Fitting a nanobody to an anti-anti-sigma factor

An exposed hydrophobic patch with a polar border poses two problems for a binder: the nonpolar surface has to be covered, and the polar groups around it need partners in place of the water they lose. The anti-anti-sigma factor of Stenotrophobium rhamnosiphilum offered such a site to a 120-residue nanobody. All structures and binding outcomes here were computed predictions, not experimental measurements.

Target sequence: MANSMTTLPTTLSFSTVSALLPQADTLIASGALDLSGVTRADSAGISLLLELNRRAQARGVQLRMTGANEQIRSLLSFFGLDEILTLA

Starting nanobody: QVQLVETGGGLVQAGGSLRLSCAASGNISSILATGWFRQAPGKQRELVAAILDEGFTRYADSVKGRFTISRDNTKGSVYLQMNSLKPEDTAVYYCAAAARGPSDKSKTYWGRGTQVTVSS

Backbone model:
């Protein structure tokens, strides 16, 4: 399992993403990534989501991103990333 | 409230260049991302390029290497430099902004659009 937290931090930014990236394999292991606790993401946050998806695909796993709030969903859709990421 | 006004459209010969500008006014501090979308006759509106606060950018495959999106952080203005234009780039180009709404809401604001016509 990842660190002592089972959910992502409220802000996905450079400072929080750098602590999460070494745990990428653990974060994607179940095939699901719970975004319900995330309220903000900057460019580092978006890049993390794309990298986690890439690693899951390399393992033949469709990573399901669940619980994204309206602001996160709208931001991803604005960039057309809902066509690349699986938002459940 | 955010208002977006596009300028810089027009008629240009294939191979030419245009620079589109999007001026934002109102509550510009609420803007999270700004981008350009286009709609050609008989087609669905599609993302051309978008930029998130000086960081992440994304381009449609059809414009990569030819178009560059940029942002003036002071004014919140966003530009689209379009080089090596092709007739298939002919469309109405819209500036759009993804903005933080109150509480758990979000809002996308759209400009009125500016016509770009590329003649062969």
């Amino acid at each position: 399992m990842a660190n002592s937290m089972t959910t992502l931090p409220t802000t996905l930014s450079f400072s929080t993403v750098s602590a999460l990236l070494p745990q990428a394999d653990t974060l994607i292991a179940s095939g699901a990534l719970d975004l319900s606790g995330v309220t903000r993401a900057d460019s580092a946050g978006i890049s993390l989501l794309l990298e986690l998806n890439r690693r899951a695909q390399a393992r033949g796993v469709q990573l399901r991103m669940t619980g994204a709030n309206e602001q996160i969903r709208s931001l991803l859709s604005f960039f057309g990333l809902d066509e690349i990421l699986t938002l459940a | 409230q955010v208002q977006l006004v596009e300028t810089g459209g027009g008629l240009v010969q294939a191979g030419g260049s245009l620079r589109l500008s999007c001026a934002a006014s109102g509550n510009i501090s609420s803007i999270l991302a700004t981008g350009w979308f286009r709609q050609a006759p008989g087609k669905q509106r599609e993302l051309v390029a978008a930029i998130l606060d000086e960081g992440f950018t994304r381009y449609a495959d059809s414009v990569k290497g030819r178009f560059t999106i940029s942002r003036d952080n002071t004014k919140g203005s966003v530009y689209l430099q379009m080089n090596s234009l092709k007739p298939e780039d002919t469309a109405v180009y819209y500036c759009a902004a993804a903005a933080r709404g109150p509480s758990d809401k979000s809002k996308t604001y759209w400009g009125r659009g500016t016509q770009v016509t590329v003649s062969s």

Residues are numbered sequentially along each chain, without an antibody numbering scheme. At the outset, the target's helical Phe78 and Phe79 lay against nanobody residues Ala33, Phe37, Leu47, Ala50, Ala96 and Ala98. In CDR2, Leu52 and Phe56 reached toward target Ser43 and Ile46, while Arg58 hydrogen-bonded to the backbone of target Phe79. Each trial altered the incumbent, the best nanobody so far, and was compared with it.

The first trial combined T34M, L52S, P102W and S106A, and the modelled interaction got weaker. Leu52 had packed against target Asp42, Ser43, Ile46, Leu75 and Phe79, whereas serine only grazed Ser43 and Phe79. In CDR3, Ala106 traded a hydrogen bond to target Ser74 for packing on Gln71. Positions 34 and 102 had little or no contact before or after. Lost packing was a plausible cause, though no single replacement could be blamed.

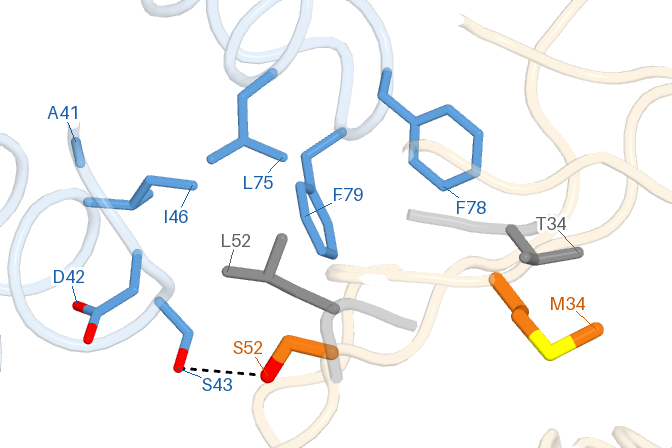
L52S and T34M near target Ile46, Phe78 and Phe79, with old side chains gray, new ones orange and target residues blue. Each close-up shows one of several predicted models, with close polar atoms joined by dashes; a bond that most other predictions lack is treated as absent in the text.

The second trial, L52Y, A98F, R100Y and K105Y, scored far below the incumbent. No reliable pose emerged, so the new contacts were unknown. Two of the four aromatic rings replaced residues already resting on the target's hydrophobic patch, Leu52 and Ala98, and crowding there was a reasonable guess.

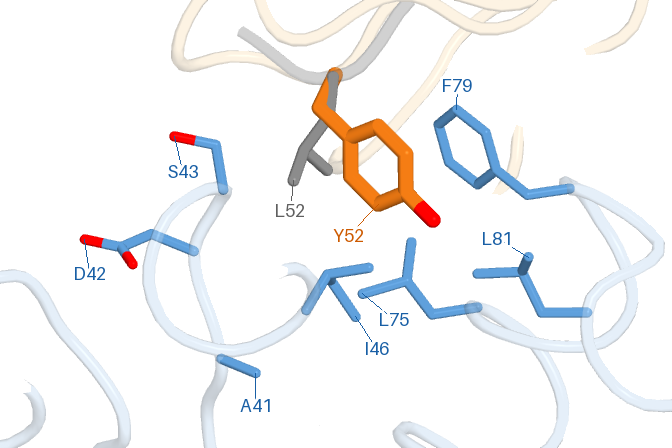
L52Y laid onto the earlier pose, near target Asp42, Ile46, Leu75 and Phe79.

With F56S and R58L in CDR2, the third trial left the modelled interaction about level. Phe56 had covered target Ser43, Ile46, Leu50, Phe79 and Leu81; serine instead hydrogen-bonded to the Ser43 backbone. Leu58 gave up arginine's bond to Phe79 and packed on target Ser43, Ile46 and Ser47. The nanobody shifted, and its new contacts apparently offset the lost ones. The incumbent stayed.

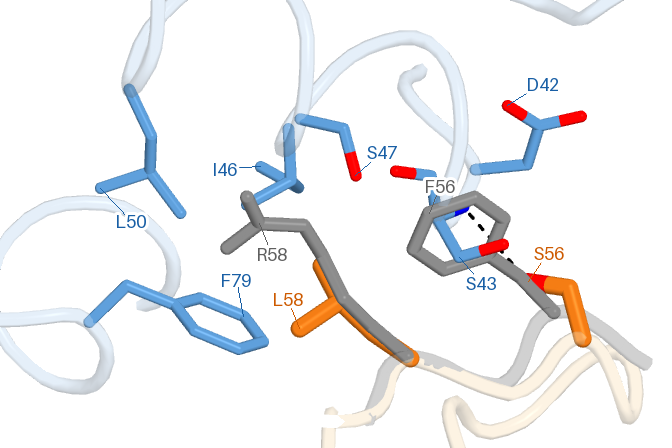
F56S and R58L near target Ser43, Ile46 and Phe79, with the old binder laid onto the new pose.

L52A alone, the fourth trial, weakened the modelled interaction. Of leucine's five target partners, alanine kept only Phe79. The nanobody also lost the contact of Phe56 with target Ile46 and the bond from Ser106 to target Ser74. In this setting, a lone methyl group seemed too little to support the surrounding interface.

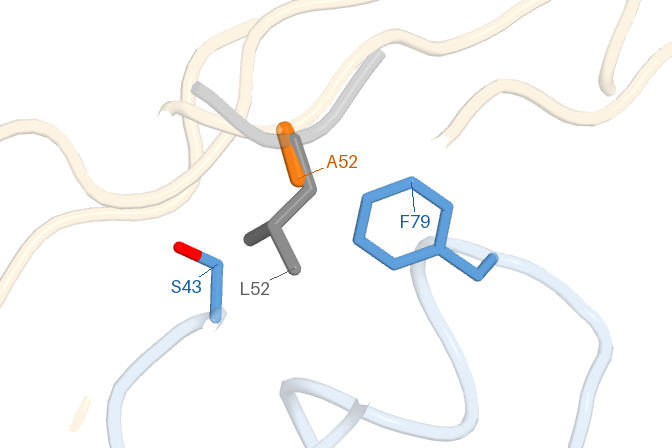
L52A beside target Ser43 and Phe79, with the old binder laid onto the new pose.

The fifth trial, D104E, made no appreciable difference to the score and was not kept. This CDR3 aspartate had only brushed target Glu70 and Gln71. Glutamate reached Thr39 and Asn69 as well, but just as faintly, so a longer arm with the same charge found no firm partner.

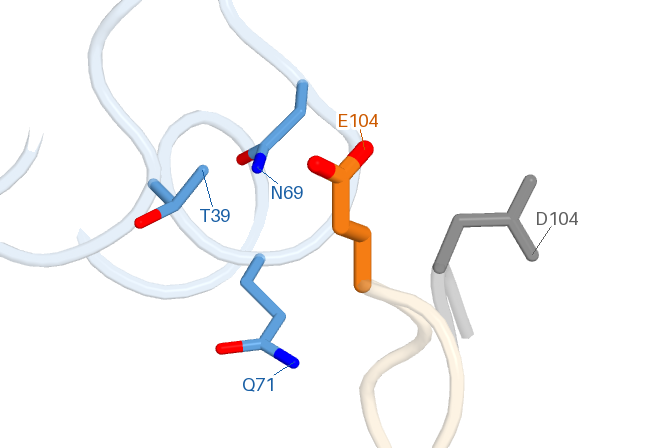
D104E near target Thr39, Asn69 and Gln71.

In the sixth trial, T34M by itself scored above the incumbent and was adopted. Both threonine and methionine at this CDR1 position hardly reached target Phe78. Elsewhere, the backbone of Phe56 gained a hydrogen bond to target Ser43, while Arg100 stopped packing on target Arg40. Direct contact did not explain the gain; methionine may have acted through the nanobody's own packing.

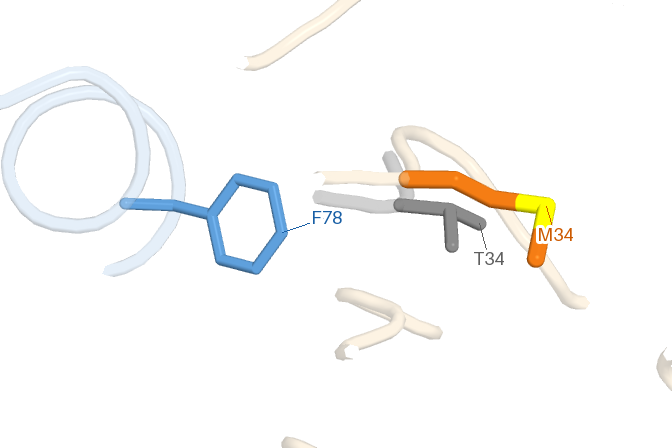
T34M beside target Phe78.

A50W, the seventh trial, made the modelled interaction far weaker. Ala50, at the start of CDR2, had lain against both target Phe78 and Phe79, and with tryptophan there was no dependable pose. The target's two rings probably already filled the space that an indole would need.

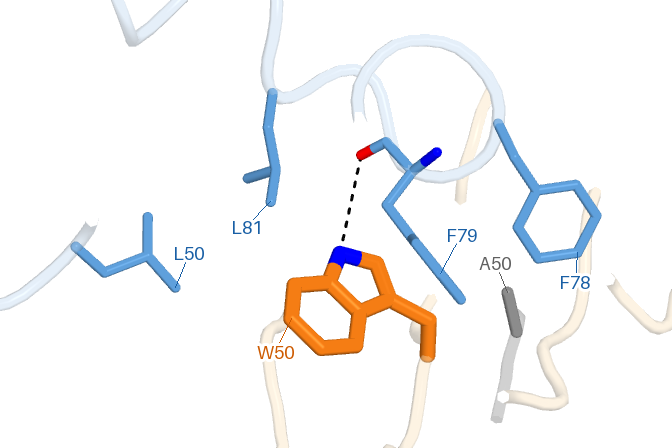
A50W with target Leu50, Phe78, Phe79 and Leu81.

The eighth trial brought together L32F, A33G, I51L and E54D and fell far below the incumbent. In a shifted pose, Phe32 packed on target Asp42 and Leu75, which leucine had at most grazed, and Asp54 bonded to target Ser47. Position 51 remained marginal. Gly33, however, nearly lost alanine's contact with target Phe78 and Phe79, while Leu47 and Ala50 each lost one of those rings. The added contacts apparently could not repay a looser hold on the aromatic pair.

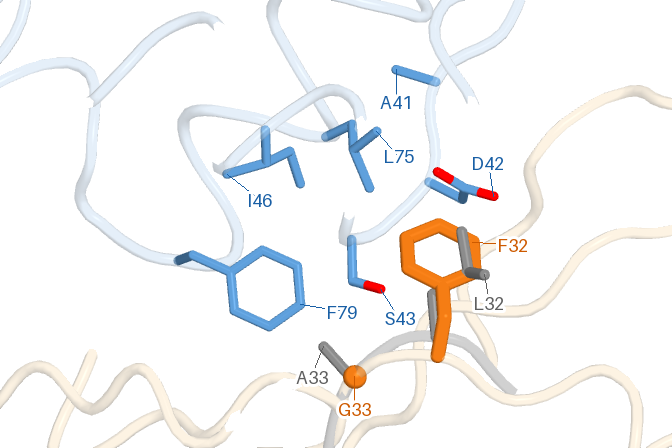
L32F and A33G near target Asp42, Leu75 and Phe79, with the old binder laid onto the new pose.

E54D, A98L, D104N and S106A made up the ninth trial, and the modelled interaction got stronger. Like glutamate, Asp54 sat near the negative charge of target Asp42, but it also hydrogen-bonded to the side chain and backbone of Ser43. Leu98 extended alanine's contact with target Phe78 to Ser74 and Leu75. Neutral Asn104, replacing an unengaged aspartate, packed on target Thr39 and Asn69 and formed a backbone-to-backbone bond with Gln71. Ala106 kept its packing on Gln71 but lost the bond to Ser74, and Lys105 gained a salt bridge to target Glu70. All four replacements were carried forward, with their separate contributions unresolved.

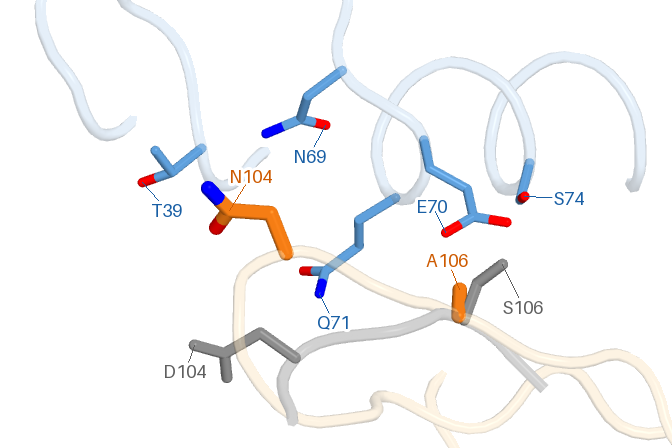
S106A and D104N near target Asn69, Glu70, Gln71 and Ser74.

The tenth trial, K105R, scored about even, and lysine stayed. It had formed a salt bridge with target Glu70 and a bond from its backbone to Gln71, whereas arginine merely packed on Glu70. Those polar links perhaps counted for little at a border where water could compete.

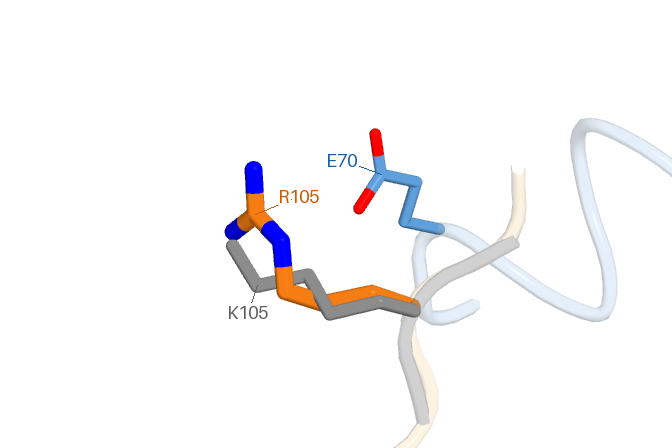
K105R beside target Glu70.

Pairing F56V with T108W in the eleventh trial greatly weakened the modelled interaction. Val56 retained target Ser43 but lost Ile46 and Phe79. In CDR3, Trp108 added target Ser77 to threonine's contact with Phe78, while Ala33 lost target Phe79. Since serine at 56 had been tolerated alongside Leu58, the fault may have lain in uncompensated loss of the ring, in the bulky tryptophan, or in both.

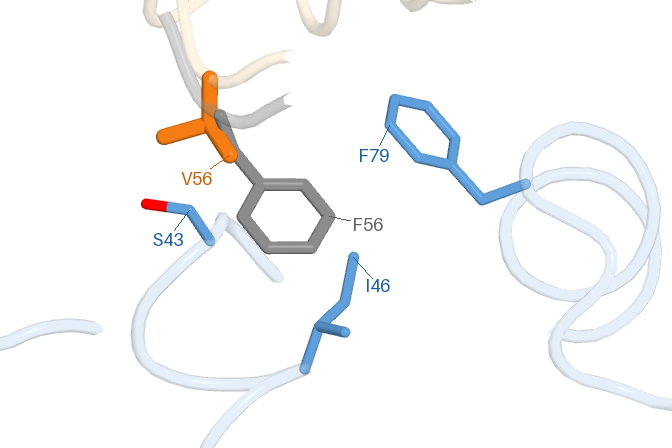
F56V near target Ser43, Ile46 and Phe79.

For the twelfth trial, L52T and G101L together scored above the incumbent, and both were retained. Thr52 kept only target Phe79, giving up Asp42 and Ser43, and Leu101 in CDR3 skimmed target Gln71 as glycine had. Phe56, though, regained target Leu50 and Leu81. Alanine at 52 had also kept only Phe79 yet had scored lower, so that contact could not explain the result. Branched threonine may have let CDR2 settle better now that Asp54 held target Ser43, or Leu101 may have restrained CDR3.

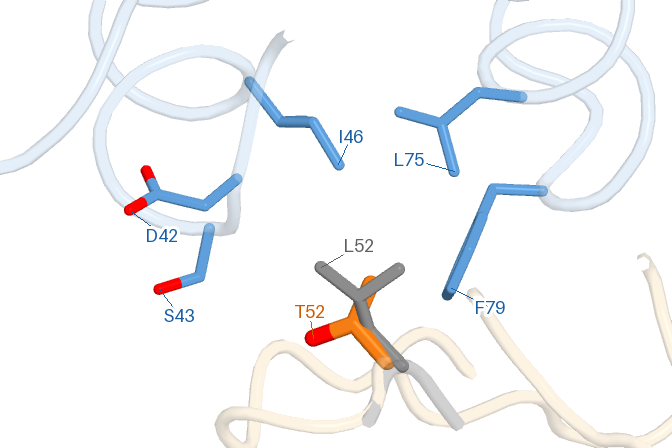
L52T near target Asp42, Ser43, Leu75 and Phe79.

R100D, the thirteenth trial, left the modelled interaction much weaker. Arg100 in CDR3 had packed on target Arg40 and Gln71 despite the like charge of Arg40. Aspartate made a salt bridge with Arg40 but lost that packing. Leu32 also left target Gln71, and Asp54 lost its packing and backbone bond at target Ser43. Arginine's long side chain seemed to be worth more than the charge match.

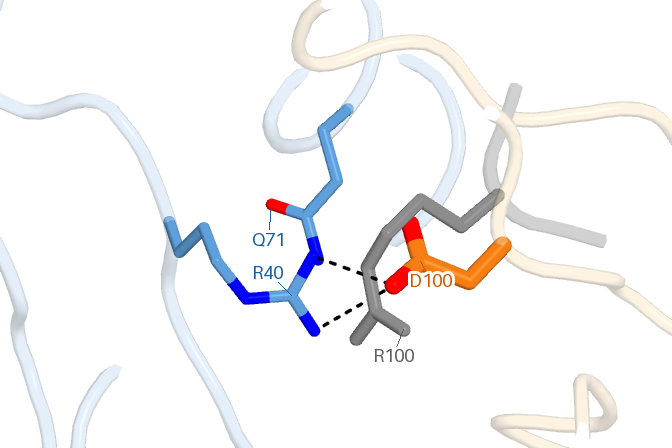
R100D with target Arg40 and Gln71.

The fourteenth trial, A50I, R58Y, N104H and K105P, scored below the incumbent by a wide margin. Ile50 still touched target Phe78 and Phe79, but Ala33 lost Phe79. Tyr58 packed on target Leu50 and Phe79 without arginine's hydrogen bond. His104 had no lasting contact, and Pro105, lacking an amide hydrogen, stayed against target Glu70 without bonding to Gln71. The loss of both backbone links to Gln71 may have combined with crowding at position 50.

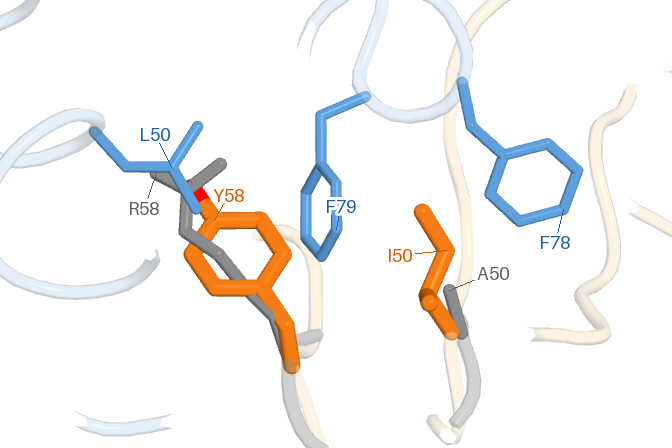
R58Y and A50I near target Leu50, Phe78 and Phe79, with the old binder laid onto the new pose.

With A33V, D54H, N104T and K105R, the modelled interaction in the fifteenth trial was far weaker. The complex could not be placed with confidence. K105R had been neutral alone, which pointed to the others: valine added bulk against target Phe78 and Phe79, while histidine and threonine replaced the partners of target Ser43 and Gln71.

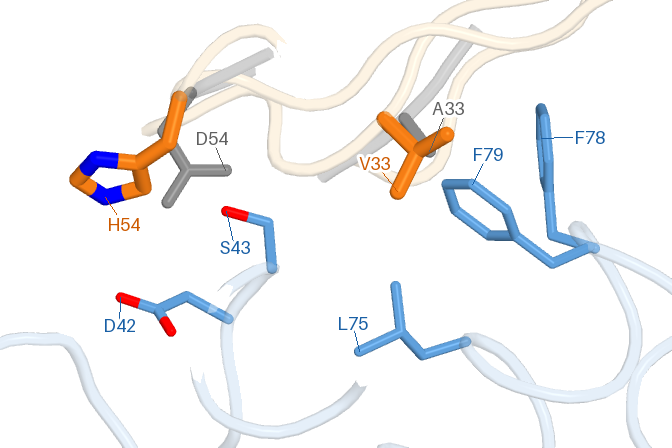
A33V and D54H near target Asp42, Ser43, Phe78 and Phe79.

L32D, M34D, G35L and T108D, the sixteenth trial, scored far below the incumbent. No trustworthy pose was found. Leu32 had packed on target Gln71 and Thr108 on Phe78, with Met34 and Gly35 just brushing Phe78. Three carboxylates would probably have been costly to bury here, and leucine at 35 may have crowded the ring.

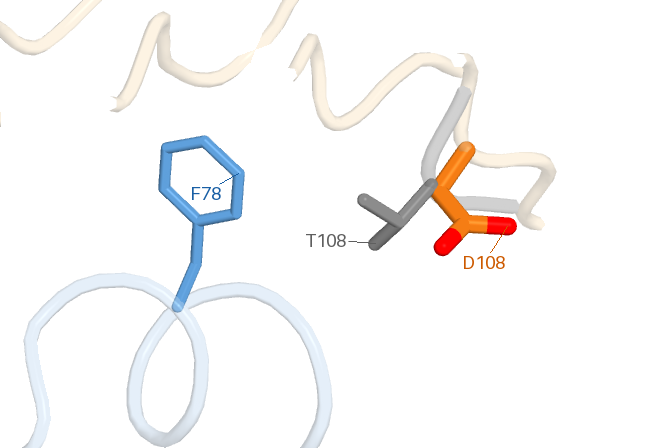
T108D laid onto the earlier pose, beside target Phe78.

The best design was therefore that of the twelfth trial, carrying T34M, L52T, E54D, A98L, G101L, D104N and S106A. It scored far above the starting nanobody, and its interface was predicted with confidence.

Final nanobody: QVQLVETGGGLVQAGGSLRLSCAASGNISSILAMGWFRQAPGKQRELVAAITDDGFTRYADSVKGRFTISRDNTKGSVYLQMNSLKPEDTAVYYCAALARLPSNKAKTYWGRGTQVTVSS

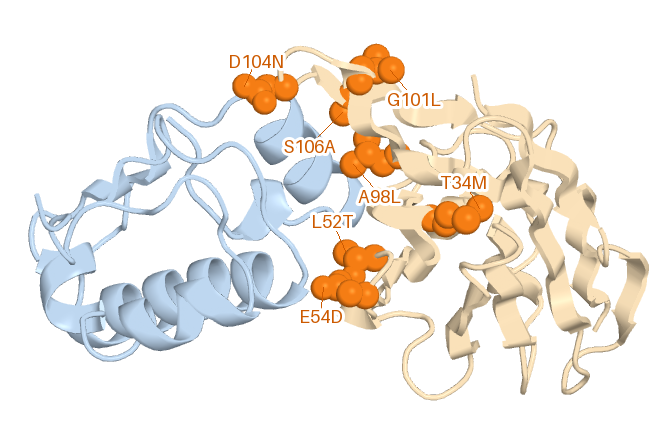
The final complex, with the target pale blue, the binder pale orange and side chains that differ from the start as orange spheres.

The predictions favored a close nonpolar cradle for target Phe78 and Phe79: small alanines at nanobody positions 33, 50 and 96, flanked by Phe37, Leu47, Leu98 and Thr108, with methionine at 34. In CDR2, the preferred combination had threonine at 52, a short hydrogen-bonding aspartate at 54 for target Ser43, an aromatic ring at 56 over target Ile46, Leu50 and Leu81, and Arg58 bonding to the Phe79 backbone. Around target Gln71, it had a long arginine at 100 and backbone bonds from Asn104 and Lys105. Several of these choices were tested only in groups. The calculations argued against tryptophan at 50, alanine at 52, added charge around Phe78, and sacrificing packing for a salt bridge to target Arg40.